# Reading a nanobody interface on ZapA, one replacement at a time

The target is the cell division protein ZapA from Malikia, a bacterial protein that helps organize the division ring. The binder is a nanobody, a single antibody domain that usually meets its target through three loops, CDR1, CDR2 and CDR3. Nothing here was measured: the structures are predicted, and each verdict of stronger or weaker binding is computed from how the predicted interface scores.

Target, ZapA: MSQRNASQKLEVQIMGQSYTLSCPEGGAAALQDAVDKVDATMCAIRDAGRIKSRDRIAVLACLNIAHELGQGQAEASHQQRLGSLLERLDQALASNDSPEPATR

Binder, starting nanobody: EVQLVESGGGLVEAGGSLRLSCVASGLRLKYYGVAWFRQVPGQEREFVSHISSLGRSIYYADSVKGRFTISRDNAKNAMYLQMNELKPDDTAVYYCAAQALFFGNSVDPEEYDFWGQGTQVTVSS

Folding the sequences together gives this model.
Amino acid sequence: MSQRNASQKLEVQIMGQSYTLSCPEGGAAALQDAVDKVDATMCAIRDAGRIKSRDRIAVLACLNIAHELGQGQAEASHQQRLGSLLERLDQALASNDSPEPATR
Amino acid sequence: EVQLVESGGGLVEAGGSLRLSCVASGLRLKYYGVAWFRQVPGQEREFVSHISSLGRSIYYADSVKGRFTISRDNAKNAMYLQMNELKPDDTAVYYCAAQALFFGNSVDPEEYDFWGQGTQVTVSS
């Protein structure tokens, strides 16, 4: 039975907000790479200036990343499906809508 | 300050080639989808080509497919358009553009957040 290896905790920042994340020993570099990707994607969306809600920016960053994982084949079809999901998500977030994030 | 700067335009005879460059500052292109558009005076901007943030998804307008090749060099923060077999109908101002939401409609100019000032391409018959 494999023993649980010692875990380590990393404090990371994603679009100006801190998170404490755990990873197994030896996993810090991969976790940091993922954090850097999410942070940069969210910051690019924020810096485009069209979306101010942190929750919406995070979901759109996820959609960008998922699109990249999908290899981009039949992009029009993927855009159509993602656009429909985005509309349903905006409706859900609107019922729990918050003003522009105060933390930086 | 974000800037996209096109270069490489000019006058070329029909059948010739040009290579356009777009260099960005103030943003890291690797996190954006990028595209070329072109515009003839009095007409709306026309989509030419798009390349996704990682370069895995590439699209061309039918009118340039097979003749133009888009590429990107994220280490140089640049995007390129190799234009071969140029025709007089390719005469236009060419613009590079970047979009933060690259899962969206890549052919619609309204989906692009940053634009260059354009470079003139003129193809003589």
């Amino acid at each position: 039975m494999s023993q649980r290896n010692a875990s380590q905790k990393l404090e990371v920042q994603i679009m100006g907000q801190s998170y404490t994340l755990s990873c197994p020993e030896g996993g810090a570099a991969a976790l940091q790479d993922a954090v850097d990707k999410v942070d940069a994607t969210m910051c690019a969306i924020r810096d485009a200036g069209r979306i101010k809600s942190r929750d919406r920016i995070a979901v759109l960053a996820c959609l960008n990343i998922a699109h990249e994982l999908g290899q981009g084949q039949a992009e029009a079809s993927h855009q159509q499906r993602l656009g429909s999901l985005l509309e349903r998500l905006d409706q859900a977030l609107a019922s729990n809508d918050s003003p522009e994030p105060a933390t930086r | 300050e974000v800037q996209l700067v096109e270069s490489g335009g000019g006058l070329v005879e029909a059948g010739g080639s040009l290579r356009l460059s777009c260099v960005a500052s103030g943003l890291r292109l690797k996190y954006y989808g990028v595209a070329w558009f072109r515009q003839v005076p009095g007409q709306e901007r026309e989509f030419v080509s798009h390349i996704s943030s990682l370069g895995r998804s590439i699209y061309y307008a039918d009118s340039v497919k097979g003749r133009f090749t888009i590429s990107r060099d994220n280490a140089k923060n640049a995007m390129y358009l190799q234009m071969n077999e140029l025709k007089p109908d390719d005469t236009a101002v060419y613009y590079c553009a970047a979009q933060a939401l690259f899962f969206g409609n890549s052919v619609d100019p309204e989906e692009y957040d940053f634009w260059g000032q354009g470079t003139q391409v003129t193809v003589s018959s």

Numbering simply counts along each chain, so the nanobody positions are not a standard antibody scheme.

The site is mostly helical. Small residues (A40, A44, A48) and greasy ones (I45, L60, L63) sit among polar and charged ones: K37, N64, H67, E68, Q71 and E75, with R50 on a nearby loop. In the starting model, CDR1 places Y31 on A40 and Y32 on A44. In CDR2, S53 hydrogen-bonds to E68 and L54 rests against it. CDR3 does the most: A100, L101, F102 and F103 cover I45, L60, L63, N64, H67 and E68, while D113 pairs with R50 and F114 covers A48.

In each round, replacements are made on the parent, the best design so far.

## Round 1: A100I/S106Q

Both positions are in CDR3. A100 sits against the target's I45, and its backbone hydrogen-bonds to N64. S106 has no steady contact. Does A100I/S106Q weaken the interaction between the binder and the target?

Prediction: Yes, it weakens the interaction greatly, and the parent stays. The model no longer finds a placement it trusts, so there are no new contacts to read. Isoleucine is much bulkier than alanine, which may be too much for this spot, though S106Q could share the blame.

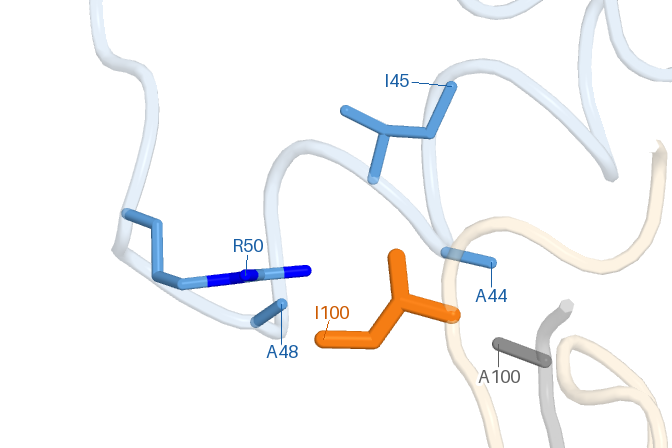
Close-up of A100I near the target's A44, I45, A48 and R50, with the old side chain in gray, the new one in orange and target residues in blue. Only one of the repeated predictions is pictured each time, with dashes for its possible hydrogen bonds; the discussion ignores those that don't recur across predictions.

## Round 2: Y59L/F103Y

Y59, in CDR2, has no steady contact. F103, in CDR3, lies against the target's L60, L63, N64 and H67. Is the interaction with the target likely to be reinforced by Y59L/F103Y?

Prediction: No, likely undermined, and by a wide margin. The parent stays. Again the binder has no reliable placement. F103Y adds a polar hydroxyl to a ring in a largely greasy setting, a plausible cost, but the two replacements can't be separated.

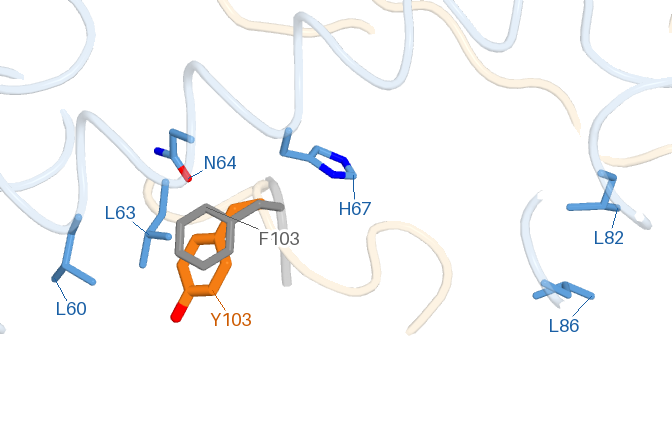
Close-up of F103Y, with the target's L60, L63, N64, H67, L82 and L86.

## Round 3: S53R/S57T/F102P

S53 hydrogen-bonds to the target's E68, and S57 only grazes E75. F102 packs against N64 and E68 and makes a backbone hydrogen bond to N64. True or false: S53R/S57T/F102P strengthens binding to the target.

Prediction: False; binding gets much weaker, and the parent stays. The pose is not trustworthy enough to show new contacts. Proline stiffens the backbone, so F102P is a reasonable suspect where the backbone itself bonds to the target, but three replacements arrived together.

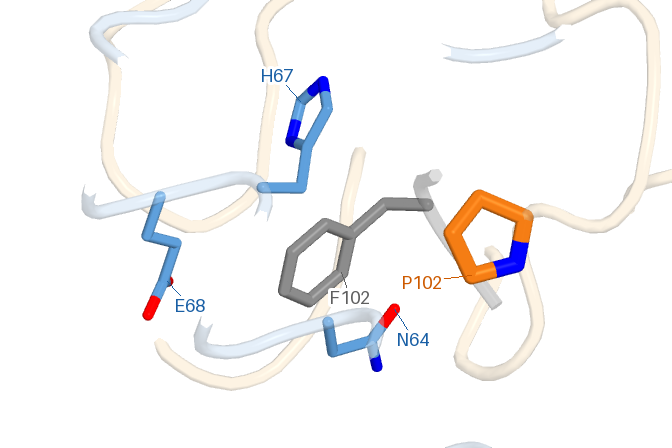
Close-up of F102P laid onto the earlier design's pose, with the target's N64, H67 and E68.

## Round 4: L54S

L54, in CDR2, rests against the target's E68. How would L54S change the binder's engagement with the target?

Prediction: It weakens engagement, a plain loss, and the parent stays. S54 only grazes E68, and the pose shifts. Serine is shorter and less greasy than leucine, so it probably fills the space less well.

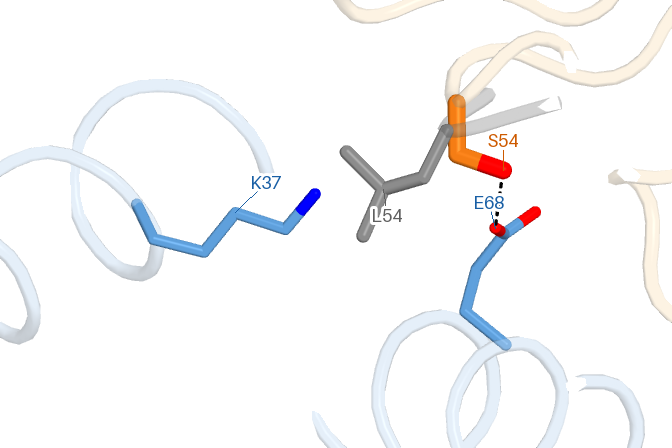
Close-up of L54S, with the target's K37 and E68.

## Round 5: L54P/G104Y

The parent still has L54 against the target's E68. G104, in CDR3, has no steady contact. In a hypothetical where the parent acquires L54P/G104Y, which direction would binding move?

Prediction: Downward, most likely, and plainly so. The parent stays. No dependable pose emerges. Proline is smaller than leucine and more rigid, which may cost the contact with E68, but G104Y may also contribute.

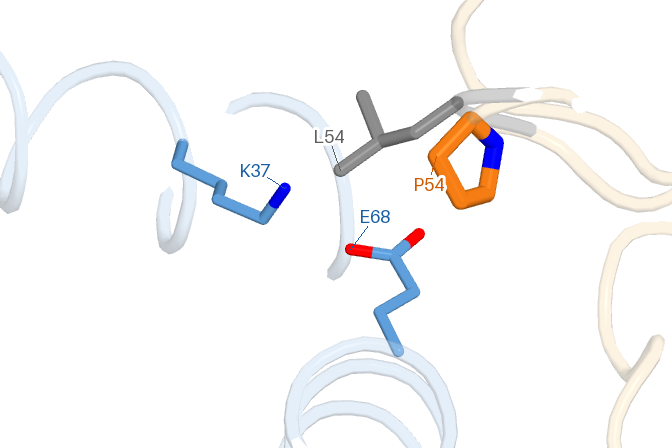
Close-up of L54P, with the target's K37 and E68.

## Round 6: L54R

Here L54 is replaced alone, giving up its packing on the target's E68. Does L54R weaken the interaction between the binder and the target?

Prediction: Yes, it weakens the interaction, again plainly, and the parent stays. R54 ends up near K37, and two positive charges repel, the likely problem. The shifted pose does gain hydrogen bonds from Y32 to the backbone of A44 and from Y59 to Q71, but they don't make up for the loss.

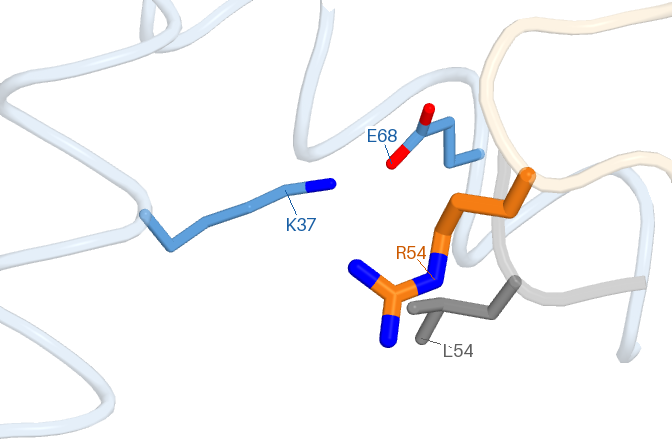
Close-up of L54R, with the target's K37 and E68.

## Round 7: Y59F/F102Y

Y59 has no steady contact. F102 packs on the target's N64 and E68, with a backbone hydrogen bond to N64. Is the interaction with the target likely to be reinforced by Y59F/F102Y?

Prediction: No, likely left about as is, so the parent stays. Y102 keeps F102's contacts and adds a hydrogen bond to E68, while the backbone of F103 gains one to N64. F59 still touches nothing steadily. The contacts alone don't explain why these gains bring no predicted benefit.

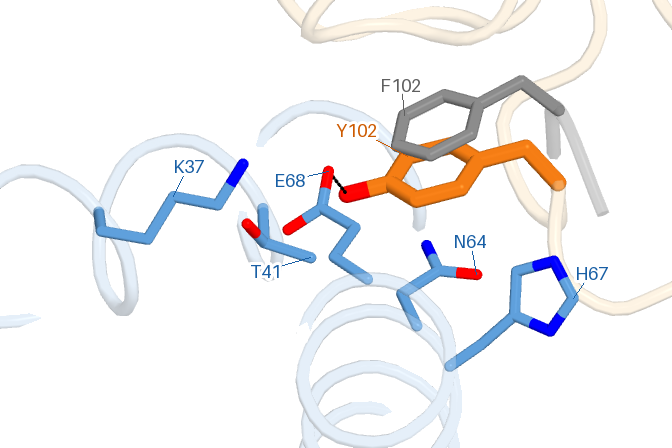
Close-up of F102Y, with the target's K37, T41, N64, H67 and E68.

## Round 8: L54H/D113Q

L54 packs on the target's E68. D113, in CDR3, forms a salt bridge with R50 and also packs on R50 and A48. True or false: L54H/D113Q strengthens binding to the target.

Prediction: False; binding gets much weaker, and the parent stays. The model has no confident placement to offer. Glutamine carries no charge, so D113Q can't keep the salt bridge with R50. That may matter a good deal, but L54H changes a second contact at the same time.

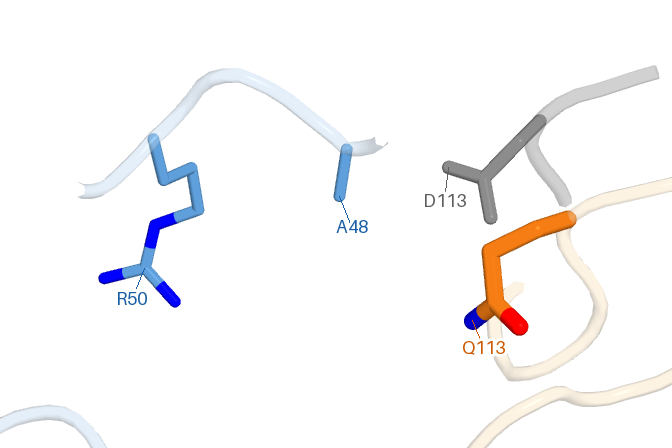
Close-up of D113Q, with the target's A48 and R50.

## Round 9: S53R

S53 is a short CDR2 side chain with a hydrogen bond to the target's E68. How would S53R change the binder's engagement with the target?

Prediction: It strengthens engagement, a plain gain, and S53R joins the parent. R53 forms a salt bridge with E68, packs on it and hydrogen-bonds to T41. The pose shifts, and Y32 gains a hydrogen bond to the backbone of A44. The likely reason is charge: arginine is positive and E68 negative.

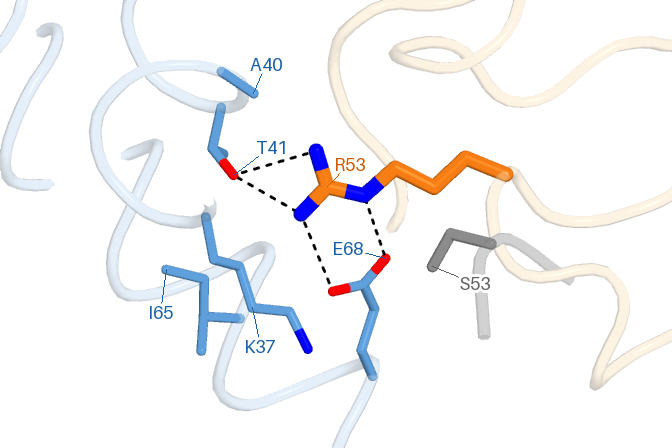
Close-up of S53R, with the target's K37, A40, T41, I65 and E68.

## Round 10: R53I

R53 now holds the salt bridge to the target's E68 and the hydrogen bond to T41. In a hypothetical where the parent acquires R53I, which direction would binding move?

Prediction: Downward, most likely, and far. The parent keeps R53. The binder loses its confident pose. Isoleucine is greasy and uncharged, so it can offer E68 neither a salt bridge nor a hydrogen bond.

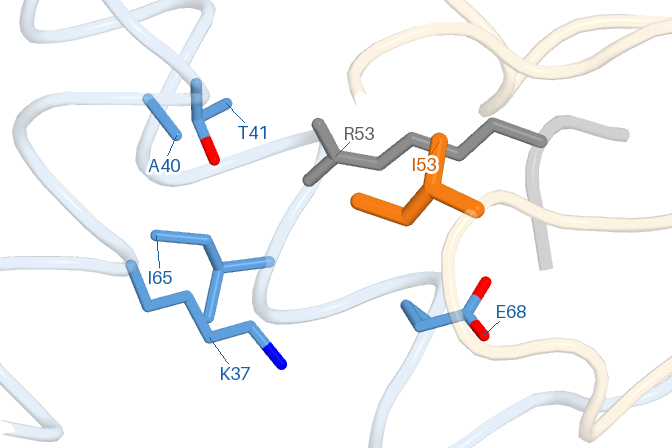
Close-up of R53I, with the target's K37, A40, T41, I65 and E68.

## Round 11: Y32L

Y32, in CDR1, packs on the target's A44 and hydrogen-bonds to its backbone. Does Y32L weaken the interaction between the binder and the target?

Prediction: Yes, it weakens the interaction greatly, and the parent stays. L32 only grazes A44. The pose shifts, bringing new contacts from V2 to D47, L27 to A44 and R28 to D39, while R53 loses T41 and F102 loses its backbone bond to N64 and its packing on E68. Leucine has neither tyrosine's ring nor its hydroxyl, which probably explains the lost hold on A44.

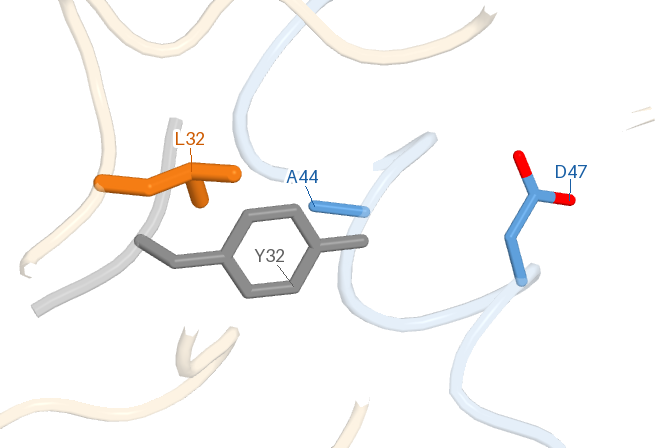
Close-up of Y32L, with the target's A44 and D47.

## Round 12: Y31R/F102L

Y31 packs on the target's A40. F102 packs on N64 and E68, and its backbone hydrogen-bonds to N64 and H67. Is the interaction with the target likely to be reinforced by Y31R/F102L?

Prediction: Yes, likely reinforced, by a plain margin, and both replacements join the parent. R31 reaches A44 as well as A40. L102 keeps the packing and the backbone bond to N64, though the one to H67 is absent here. R53 loses its bond to T41 as the pose shifts. The broader reach of R31 may help, but the pair can't be split.

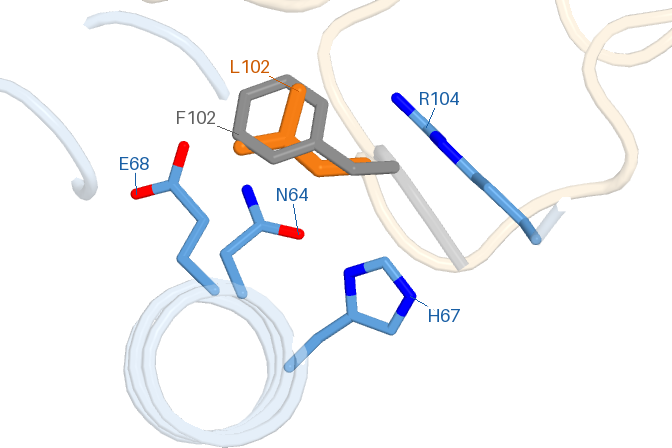
Close-up of F102L, with the old binder laid onto the new pose and the target's N64, H67, E68 and R104.

## Round 13: A100L

A100 still sits against the target's I45, with its backbone bonded to N64. True or false: A100L strengthens binding to the target.

Prediction: False; binding gets much weaker, and the parent stays. No confident pose survives. Leucine is far larger than alanine, so crowding is the likely trouble, and this time no second replacement clouds the reading.

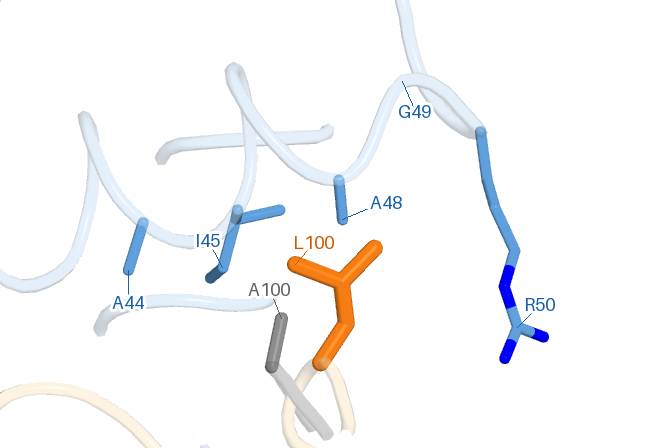
Close-up of A100L laid onto the earlier design's pose, with the target's A44, I45, A48, G49 and R50.

## Round 14: Y112F/F114H

Both positions are late in CDR3. Y112 grazes the target's R50, and F114 packs on A48. How would Y112F/F114H change the binder's engagement with the target?

Prediction: It weakens engagement severely, and the parent stays. The model can't place the binder with confidence. Histidine is more polar than phenylalanine and probably suits A48 less well, but Y112F can't be ruled out as a contributor.

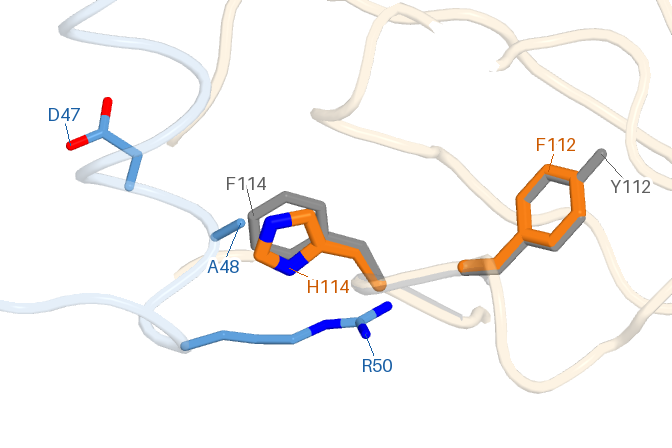
Close-up of Y112F and F114H laid onto the earlier design's pose, with the target's D47, A48 and R50.

## Round 15: S57Y/G104L/E111N

S57, in CDR2, grazes the target's Q71 and E75. In CDR3, G104 has no steady contact and E111 grazes R50. In a hypothetical where the parent acquires S57Y/G104L/E111N, which direction would binding move?

Prediction: Upward, most likely, by a plain margin, and all three join the parent. Y57 packs on Q71 and hydrogen-bonds to its backbone and to E75. L104 and N111 touch the target no more than their predecessors did. The contacts therefore point to the larger, hydrogen-bonding tyrosine, though the trio was never separated.

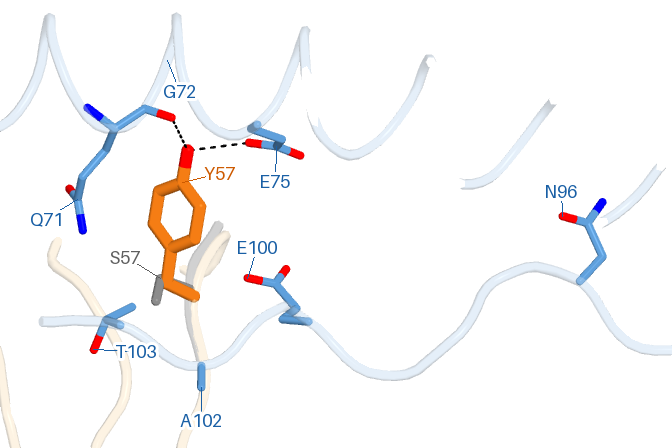
Close-up of S57Y, with the target's Q71, G72, E75, N96, E100, A102 and T103.

## Round 16: R56I/L102P

R56, in CDR2, forms a salt bridge with the target's E75. L102 packs on N64 and E68, with backbone hydrogen bonds to N64 and H67. Does R56I/L102P weaken the interaction between the binder and the target?

Prediction: Yes, it weakens the interaction greatly, and the parent stays. No trustworthy pose remains. Isoleucine can't form a salt bridge and proline constrains the backbone, so either replacement could do harm.

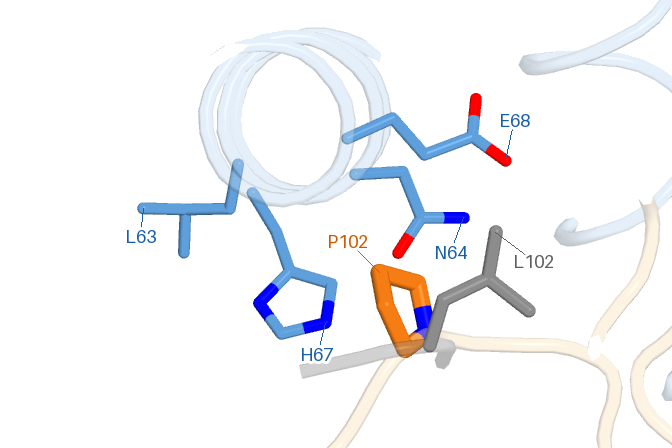
Close-up of L102P laid onto the earlier design's pose, with the target's L63, N64, H67 and E68.

## Round 17: I58V/A100G/L101I

I58 has no steady contact. The backbone of A100 hydrogen-bonds to the target's N64, and L101 packs on I45 and L60. Is the interaction with the target likely to be reinforced by I58V/A100G/L101I?

Prediction: No, likely undermined, and heavily. The parent stays. G100 keeps the backbone bond to N64, but I101 only grazes L60 and N64, and the pose shifts. Isoleucine is as greasy as leucine but shaped differently, so fit may be the issue. The loss can't be pinned on one replacement.

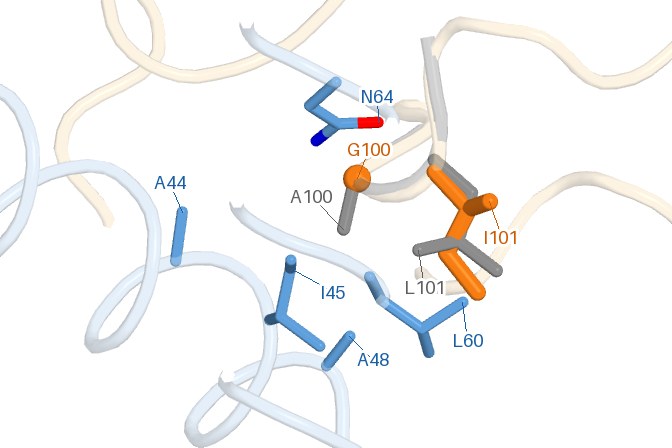
Close-up of A100G and L101I, with the target's A44, I45, A48, L60 and N64.

## Round 18: R53H/R56N

These two CDR2 arginines each hold a salt bridge, R53 with the target's E68 and R56 with E75. R53 also lies near the like-charged K37. True or false: R53H/R56N strengthens binding to the target.

Prediction: False; binding gets much weaker, and the parent stays. H53 still packs on E68 but makes no salt bridge, and N56 has no steady contact. R31 loses A44 and L102 loses E68 as the pose shifts. The loss of two charge pairs is the likely reason.

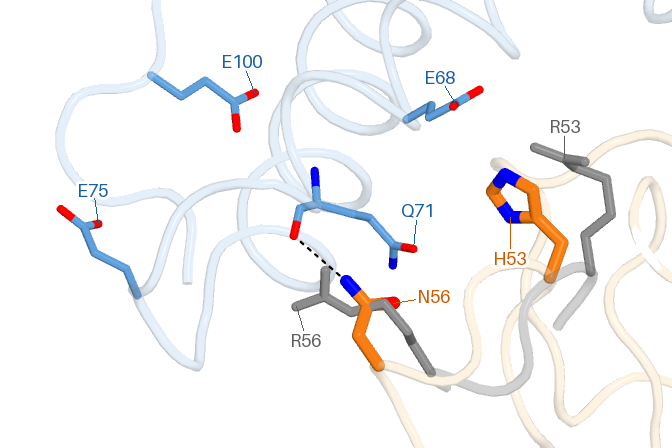
Close-up of R53H and R56N, with the target's E68, Q71, E75 and E100.

## The final design

The best design is the parent that came out of round 15. It carries Y31R, S53R, S57Y, F102L, G104L and E111N, and its predicted binding is far stronger than the starting nanobody's.

Final binder: EVQLVESGGGLVEAGGSLRLSCVASGLRLKRYGVAWFRQVPGQEREFVSHISRLGRYIYYADSVKGRFTISRDNAKNAMYLQMNELKPDDTAVYYCAAQALLFLNSVDPENYDFWGQGTQVTVSS

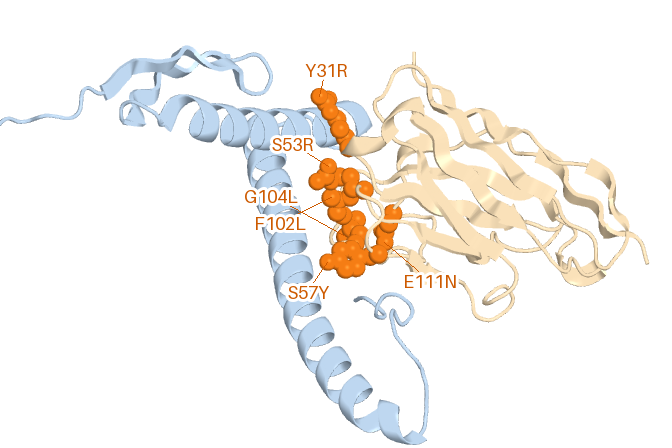
The whole final complex, with the target in pale blue, the binder in pale orange and the side chains that differ from the start as orange spheres.

## What this target wants from a binder

The predictions favor a CDR2 that answers the acidic side of the site. Arginine at 53 pairs with the target's E68; serine there is workable but weaker, and isoleucine fails badly. Arginine at 56 pairs with E75, and both designs that lose it fall far, though each carries another replacement. Tyrosine at 57 looks useful for reaching Q71 and E75. Position 54 favors leucine: serine and arginine each cost binding on their own, and proline and histidine do no better in company. Positive charge needs care near K37, and R53 is probably tolerated because it also has E68 to pair with.

In CDR1, tyrosine at 32 is strongly favored over leucine for its hold on A44. Arginine at 31 is promising, but was seen only alongside F102L.

In CDR3, alanine at 100 is favored. Leucine alone is heavily penalized, and isoleucine and glycine appear only in losing combinations. Leucine at 101 and phenylalanine at 103 cover the greasy patch around I45, L60 and L63, and the designs that alter them do much worse. Position 102 accepts phenylalanine, tyrosine or leucine, but both designs with proline there fail. Finally, the predictions favor keeping an acid at 113 for R50 and an aromatic, greasy side chain at 114 for A48, though the evidence for each comes from a paired replacement.